# Designing a minibinder against an MPN domain-containing protein from Chloroflexota

Target sequence: MLKISKQVGDRLISHALEESPNECCGLLLGQAGNDYPEITEIREITNIVNSPTRYQMDPQEYVNAWQESERRSLDVIACYHSHTRGANRFSETDRRLALENGWIDFPFVLVVLHDKVNPKILAFNVDSSGKVEEITVELI

Starting binder: SRRARRRRNRRIRAVLVHMLGTIEASIREVEERGGGEDDEEYRRLKRLEEIVEDAIREIDRANQ

All structures and binding changes here are computed predictions, not laboratory measurements.

## Step 1: p.Glu58Pro

Predicted affinity following p.Glu58Pro decreases sharply relative to the starting binder, our template. In binder helix 2, Glu58 rests against target Trp66 and hydrogen-bonds to target Gln67. Proline keeps neither contact, and helix 1 loses contacts too, perhaps because proline distorts the helical backbone.

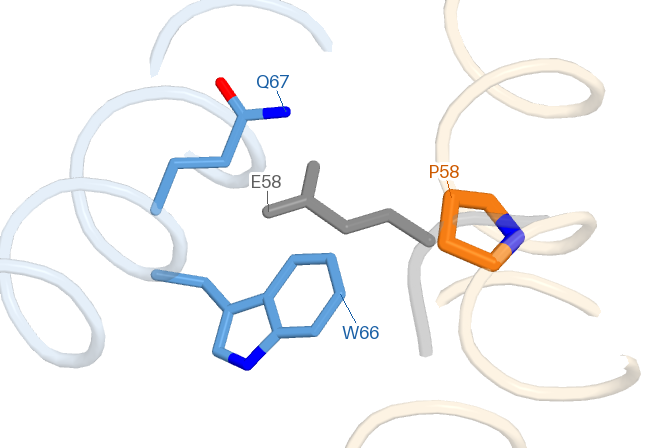
The p.Glu58Pro swap, with the old side chain gray, the new one orange, and target Trp66 and Gln67 blue. Throughout, dashed lines are the polar contacts of just the one model drawn; the text counts only contacts that most of the models share.

## Step 2: p.Val15Trp, p.Leu48Gln, p.Val52Phe

Here is the call for p.Val15Trp, p.Leu48Gln and p.Val52Phe: predicted binding is far down. In the template, Val15 of helix 1 meets target Tyr62 and Trp103, while in helix 2 Leu48 meets target Gln60 and Val52 grazes target Pro59. The variant cannot be placed reliably on the target. Crowding by the new rings is plausible, but no contacts confirm it.

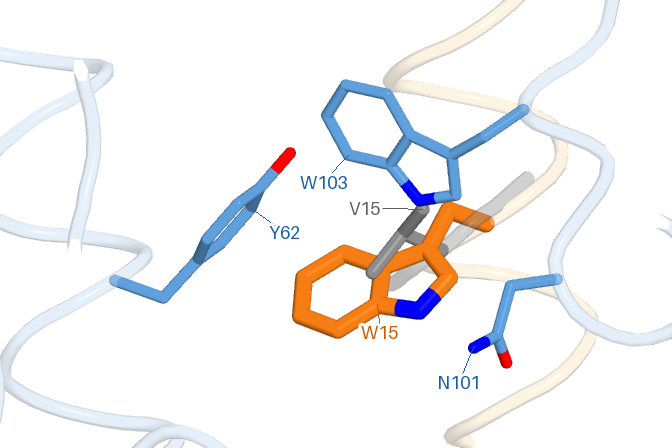
The p.Val15Trp swap with target Tyr62, Asn101 and Trp103.

## Step 3: p.Ala62Leu

The swap p.Ala62Leu is expected to improve binding. Binder Ala62, near the end of helix 2, has no lasting target contact, whereas leucine reaches target Trp66. The longer nonpolar side chain probably buries more of that aromatic ring. This design becomes the template.

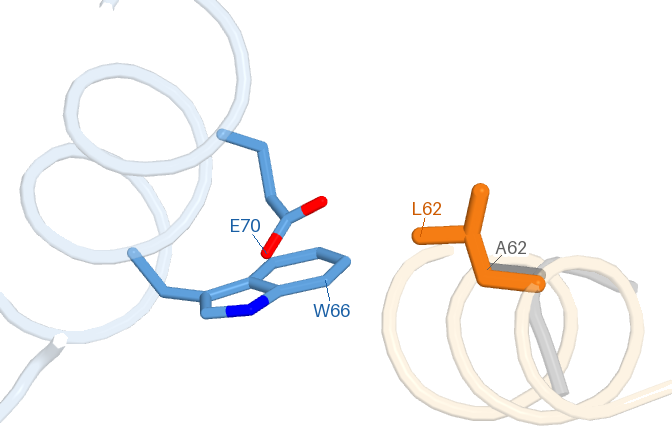
The p.Ala62Leu swap with target Trp66 and Glu70.

## Step 4: p.Asn9Lys, p.Ile12His, p.Ala55Gly

Bottom line on p.Asn9Lys, p.Ile12His and p.Ala55Gly: much poorer predicted binding. The binder shifts, and its position 9 loses a faint touch on target Trp66 and Glu70. Binder His12 hydrogen-bonds to target Tyr62 but gives up isoleucine's contact with target Val76, while Gly55 loses alanine's contact with target Val63. Reduced nonpolar packing and glycine's flexibility may both contribute.

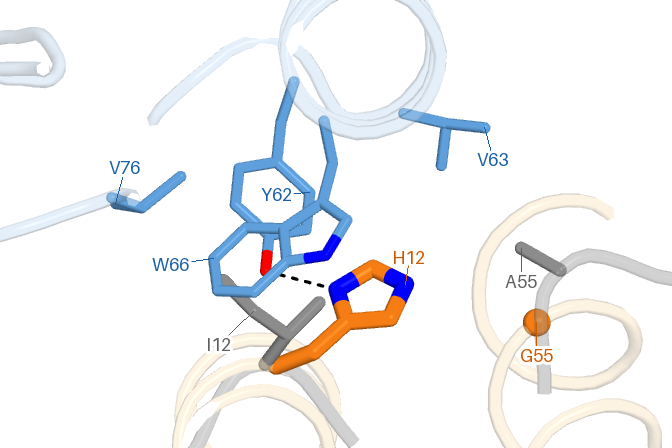
The p.Ile12His and p.Ala55Gly swaps with target Tyr62, Val63, Trp66 and Val76.

## Step 5: p.Thr22Phe

Where p.Thr22Phe is made, modelled affinity slips. Thr22, in binder helix 1, only brushes target Gln56, and phenylalanine finds no stable partner. So small a contact change does little to explain the loss.

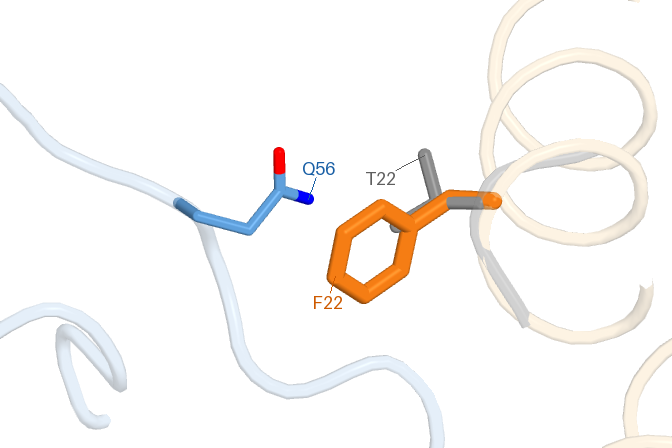
The p.Thr22Phe swap with target Gln56.

## Step 6: p.Arg8Tyr, p.Thr22Phe, p.Ile51Val

The binder is changed by p.Arg8Tyr, p.Thr22Phe and p.Ile51Val. What follows is enhanced predicted binding, and all three enter the template.

In binder helix 1, Tyr8 trades arginine's salt bridge to target Asp75 for a hydrogen bond to the target's Val76 backbone, and lies against target Asp75, Val76 and Phe106. Binder Phe22 now reaches target Ile48, Val49 and Gln56, while Val51 in helix 2 keeps isoleucine's contacts with target Gln60 and Val63. Since Phe22 alone is unfavorable, its companions may either outweigh it or help seat it.

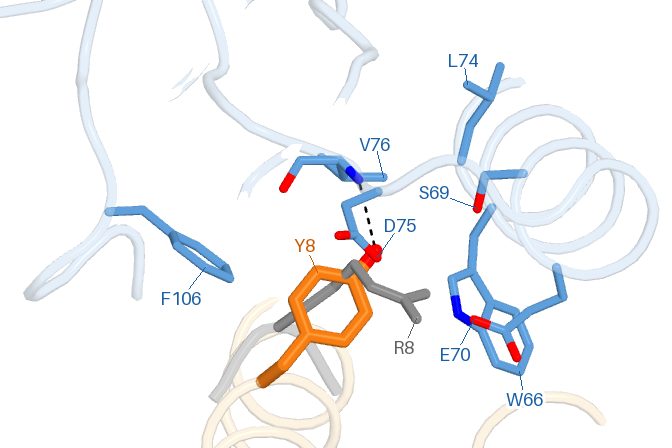
The p.Arg8Tyr swap with target residues including Asp75, Val76 and Phe106.

## Step 7: p.Arg11Phe

Computed affinity following p.Arg11Phe is roughly maintained relative to the template, which keeps Arg11. This helix 1 arginine lies along target Asp105 and Phe106 and hydrogen-bonds to the Asp105 backbone. Phenylalanine instead nestles among target Cys79, Trp103, Phe106 and Phe108. The added packing may offset the lost bond, though neighboring contacts also rearrange.

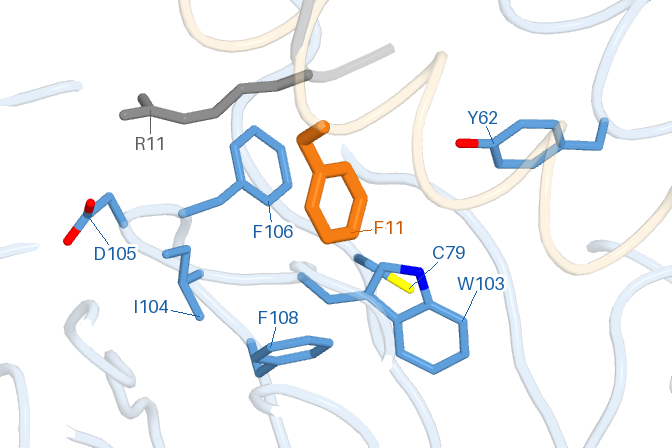
The p.Arg11Phe swap with target residues including Cys79, Trp103, Asp105, Phe106 and Phe108.

## Step 8: p.Asn9Leu, p.Ala14Asn, p.Gly21Ala

The call for p.Asn9Leu, p.Ala14Asn and p.Gly21Ala: predicted binding is steeply down. In the template's helix 1, Asn9 and Gly21 have no persistent target partner, and Ala14 just grazes target Gly102. No trustworthy bound arrangement emerges for the variant, so the loss goes unexplained.

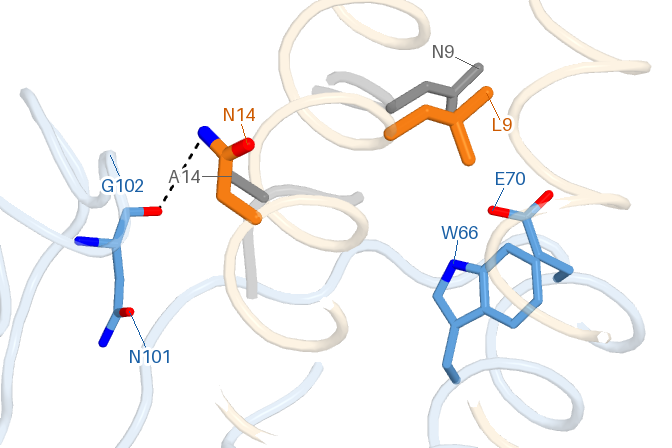
The p.Ala14Asn and p.Asn9Leu swaps with target Trp66, Glu70, Asn101 and Gly102.

## Step 9: p.Arg5Leu, p.Leu16Ile, p.Val51Thr

Together, p.Arg5Leu, p.Leu16Ile and p.Val51Thr are expected to weaken binding greatly. In binder helix 1, Leu5 cannot form arginine's salt bridges to target Glu70 and Asp75, while Ile16 retains leucine's contact with target Tyr62. Binder Thr51 scarcely reaches target Gln60 and Val63, where valine fits closely. Lost charge pairing and looser packing are both plausible causes.

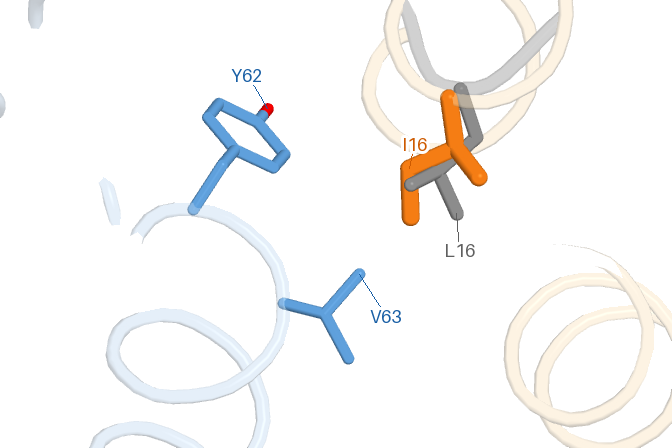
The p.Leu16Ile swap with target Tyr62 and Val63.

## Step 10: p.Arg5Tyr, p.Ala14Ser, p.Val51Ile

Bottom line on p.Arg5Tyr, p.Ala14Ser and p.Val51Ile: poorer modelled binding. Binder Tyr5 replaces the salt bridges with packing and a hydrogen bond to target Glu70. Binder Ser14 gains a hydrogen bond to the target's Gly102 backbone, and Ile51 keeps valine's partners. As in step 9, removing the charge at binder position 5 may matter, but neither step isolates it.

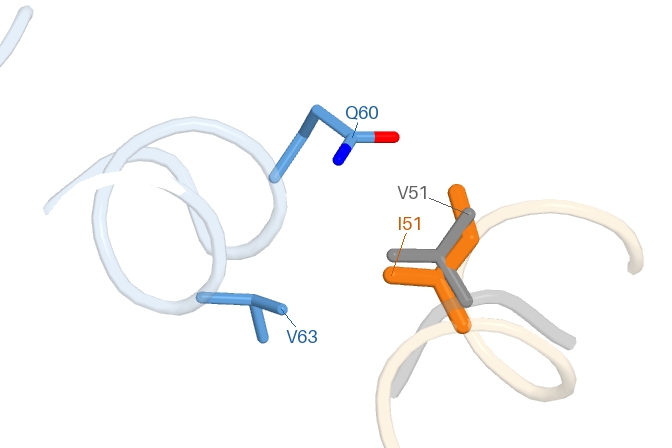
The p.Val51Ile swap with target Gln60 and Val63.

## Step 11: p.Ala14Asn, p.Arg44Glu, p.Ile59Val

Where p.Ala14Asn, p.Arg44Glu and p.Ile59Val are made, predicted affinity climbs, and all three join the template. Binder Asn14 settles against target Gly102 and hydrogen-bonds to its backbone, which alanine's methyl group cannot do. In binder helix 2, position 44 stays clear of the target and position 59 stays on target Trp66.

The new bond is a tempting explanation, but the swaps are not separated. Asn14 also appears in step 8, and serine makes a similar bond in step 10, so neither residue nor bond guarantees a gain.

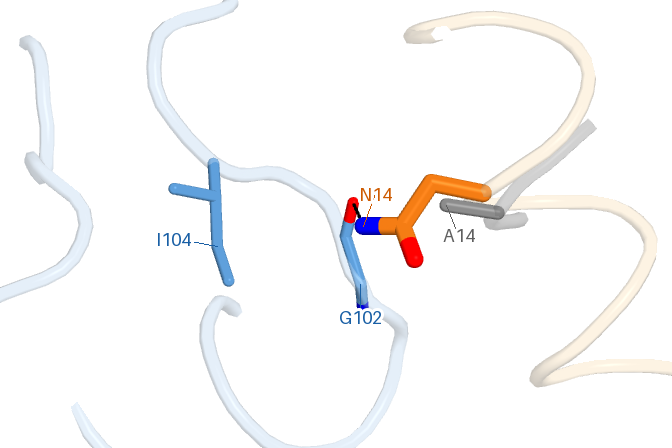
The p.Ala14Asn swap with target Gly102 and Ile104.

## Step 12: p.Val15Leu

The binder is changed by p.Val15Leu, and what follows is impaired predicted binding. Both side chains touch target Tyr62 and Trp103, but binder Ile12 now loses target Phe106, and binder His18 exchanges contact with target Gly102 for a hydrogen bond to target Asn101. Leucine's shape may nudge its neighbors out of place.

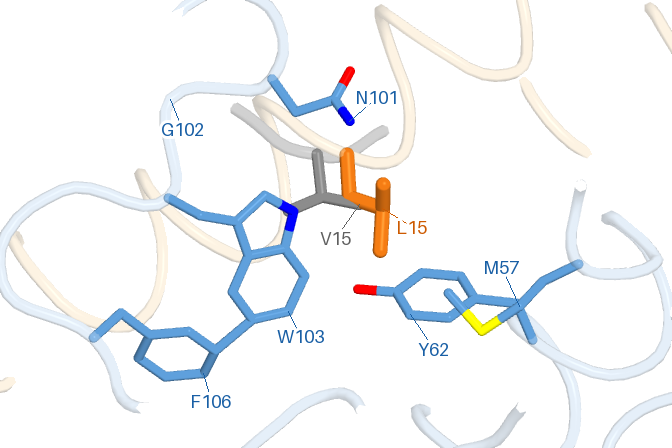
The p.Val15Leu swap with target residues including Tyr62, Gly102, Trp103 and Phe106.

## Step 13: p.Arg11Pro

Against the template, computed affinity following p.Arg11Pro decreases greatly. Proline touches target Trp103 and Phe106 but lacks arginine's hydrogen bond to the target's Asp105 backbone, and binder Tyr8 leaves target Asp75 and Val76. Phenylalanine drops the same Asp105 bond without a net penalty, so distortion of helix 1 is the likelier cause.

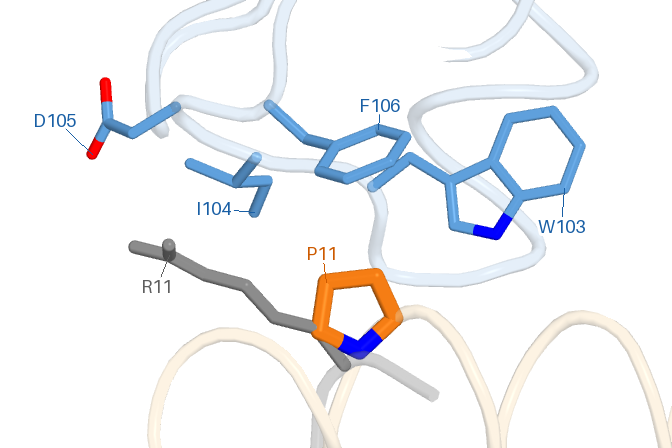
The p.Arg11Pro swap with target Trp103, Ile104, Asp105 and Phe106.

## Step 14: p.Arg5Lys, p.Val15Ile, p.Phe22Trp

Here is the call for p.Arg5Lys, p.Val15Ile and p.Phe22Trp: predicted binding is flat, and the template stands. The salt bridge from binder position 5 moves from target Asp75 to Glu70. Binder Ile15 adds target Phe106 to valine's contacts, and Trp22 stays on target Ile48 and Gln56. Each swap preserves a feature (charge, beta-branching or aromaticity), which may explain the tolerance.

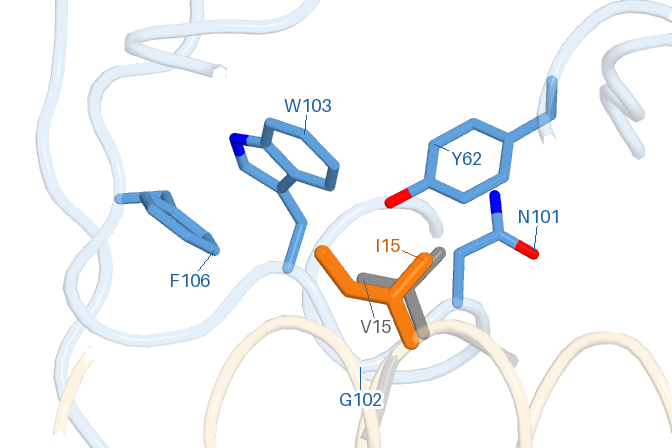
The p.Val15Ile swap with target residues including Tyr62, Trp103 and Phe106.

## Step 15: p.Glu58Asp

The swap p.Glu58Asp is expected to leave binding about as is, and is not carried forward. The shorter acid still leans on target Trp66 but loses the hydrogen bond to target Gln67. That bond seems dispensable, supporting a backbone explanation for step 1.

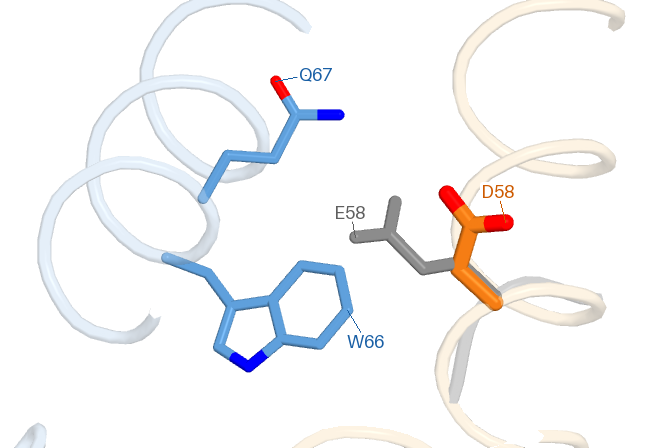
The p.Glu58Asp swap with target Trp66 and Gln67.

## Step 16: p.Ile12Phe

Bottom line on p.Ile12Phe: far poorer computed binding. Ile12, in binder helix 1, fits among target Trp66, Val76 and Phe106, whereas phenylalanine meets target Tyr62, Val63 and Trp66. Binder Tyr8 also loses its bond to the target's Val76 backbone. The ring probably fits this hollow badly and displaces its neighbors.

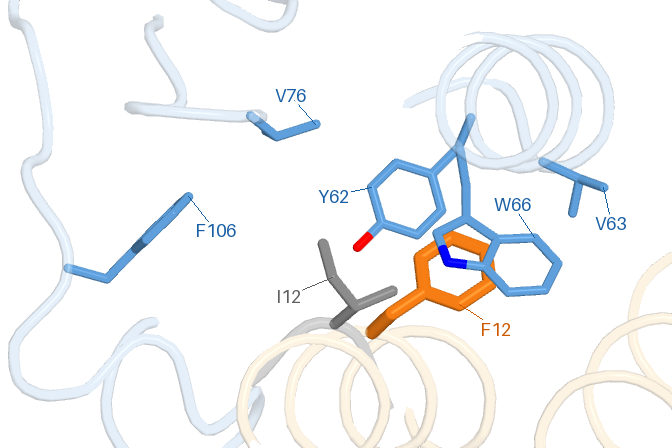
The p.Ile12Phe swap with target Tyr62, Val63, Trp66, Val76 and Phe106.

## Step 17: p.Asn14Arg

Where p.Asn14Arg is made, modelled affinity is essentially preserved, and the template keeps Asn14. Arginine still touches target Gly102 but hydrogen-bonds to the backbone of target Ile104 instead. This target loop appears to accept polar side chains of different lengths.

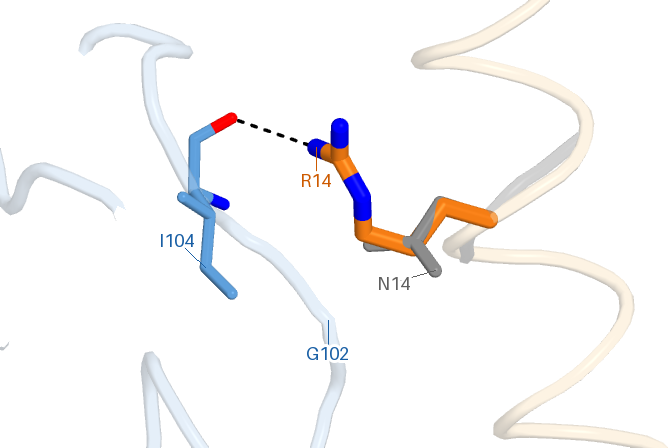
The p.Asn14Arg swap with target Gly102 and Ile104.

## Step 18: p.Leu16Phe, p.Val51Asp, p.Glu58His

The binder is changed by p.Leu16Phe, p.Val51Asp and p.Glu58His. What follows is severe impairment of predicted binding. Binder Phe16 spreads beyond target Tyr62 onto Val63 and Trp66. Binder Asp51 trades valine's packing for a hydrogen bond to target Gln60, and His58 keeps target Trp66 but loses Gln67. Crowding by the phenyl ring or a charge beside nonpolar target Val63 could be responsible.

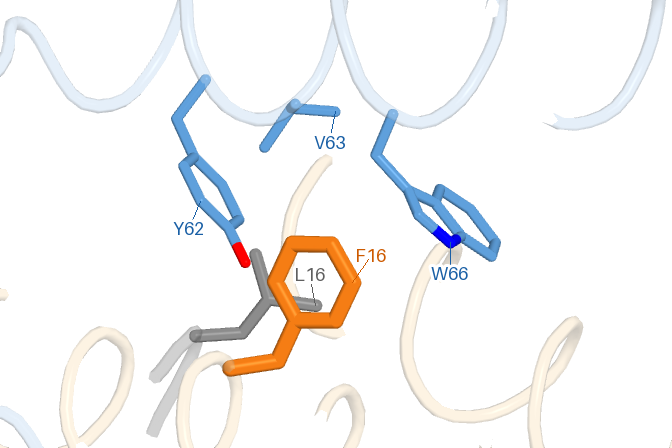
The p.Leu16Phe swap with target Tyr62, Val63 and Trp66.

## Step 19: p.Phe22Asn, p.Glu32Ala, p.Glu40Pro

Predicted affinity following p.Phe22Asn, p.Glu32Ala and p.Glu40Pro is roughly maintained, and the template is unchanged. Binder Asn22 gives up the ring's contacts with target Ile48 and Gln56 for a hydrogen bond to target Asn101, possibly an even trade. Binder positions 32 (helix 1) and 40 (helix 2) have no lasting target contact before or after.

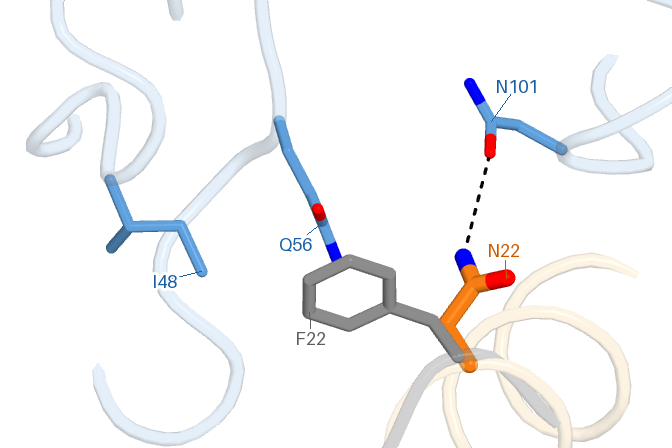
The p.Phe22Asn swap with target Ile48, Gln56 and Asn101.

## The final design

The best design is the template from step 11, predicted to bind far better than the starting binder. It carries p.Arg8Tyr, p.Ala14Asn, p.Thr22Phe, p.Arg44Glu, p.Ile51Val, p.Ile59Val and p.Ala62Leu.

Final sequence: SRRARRRYNRRIRNVLVHMLGFIEASIREVEERGGGEDDEEYRELKRLEEVVEDAIREVDRLNQ

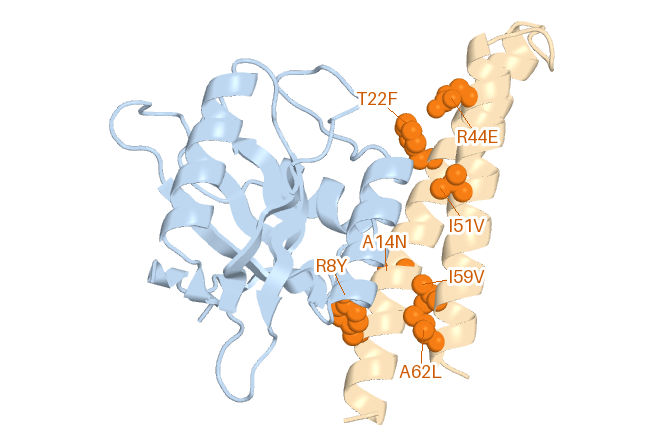
The final complex, with the target pale blue, the binder pale orange and side chains that differ from the start as orange spheres.

## What this target wants from a binder

The predictions favor a largely aliphatic face against the target helix bearing Pro59, Gln60, Tyr62, Val63 and Trp66. The binder supplies it through Leu16, Met19 and Ile23 in helix 1 and Leu48, Val51, Ala55, Val59 and Leu62 in helix 2, with Leu62 the only gain traced to a single swap. Compact, beta-branched side chains suit the center: binder Ile12 among target Trp66, Val76 and Phe106, and valine or isoleucine at binder position 15 against target Tyr62 and Trp103.

Around this core, the favored designs place a positive charge at binder position 5 near target Glu70 and Asp75, tyrosine at 8 against the target strand at Val76, and a hydrogen-bonding side chain at 14 beside the target's Gly102 loop. Binder position 11 accepts arginine or phenylalanine, 58 accepts either acid, and the preference at 22 depends on context.

The predictions argue against proline at binder positions 11 and 58, phenylalanine at 12 and leucine at 15. Less certainly, because the swaps come in groups, they also disfavor a neutral residue at 5, histidine at 12, large rings at 15 or 16, a polar side chain at 51 and glycine at 55.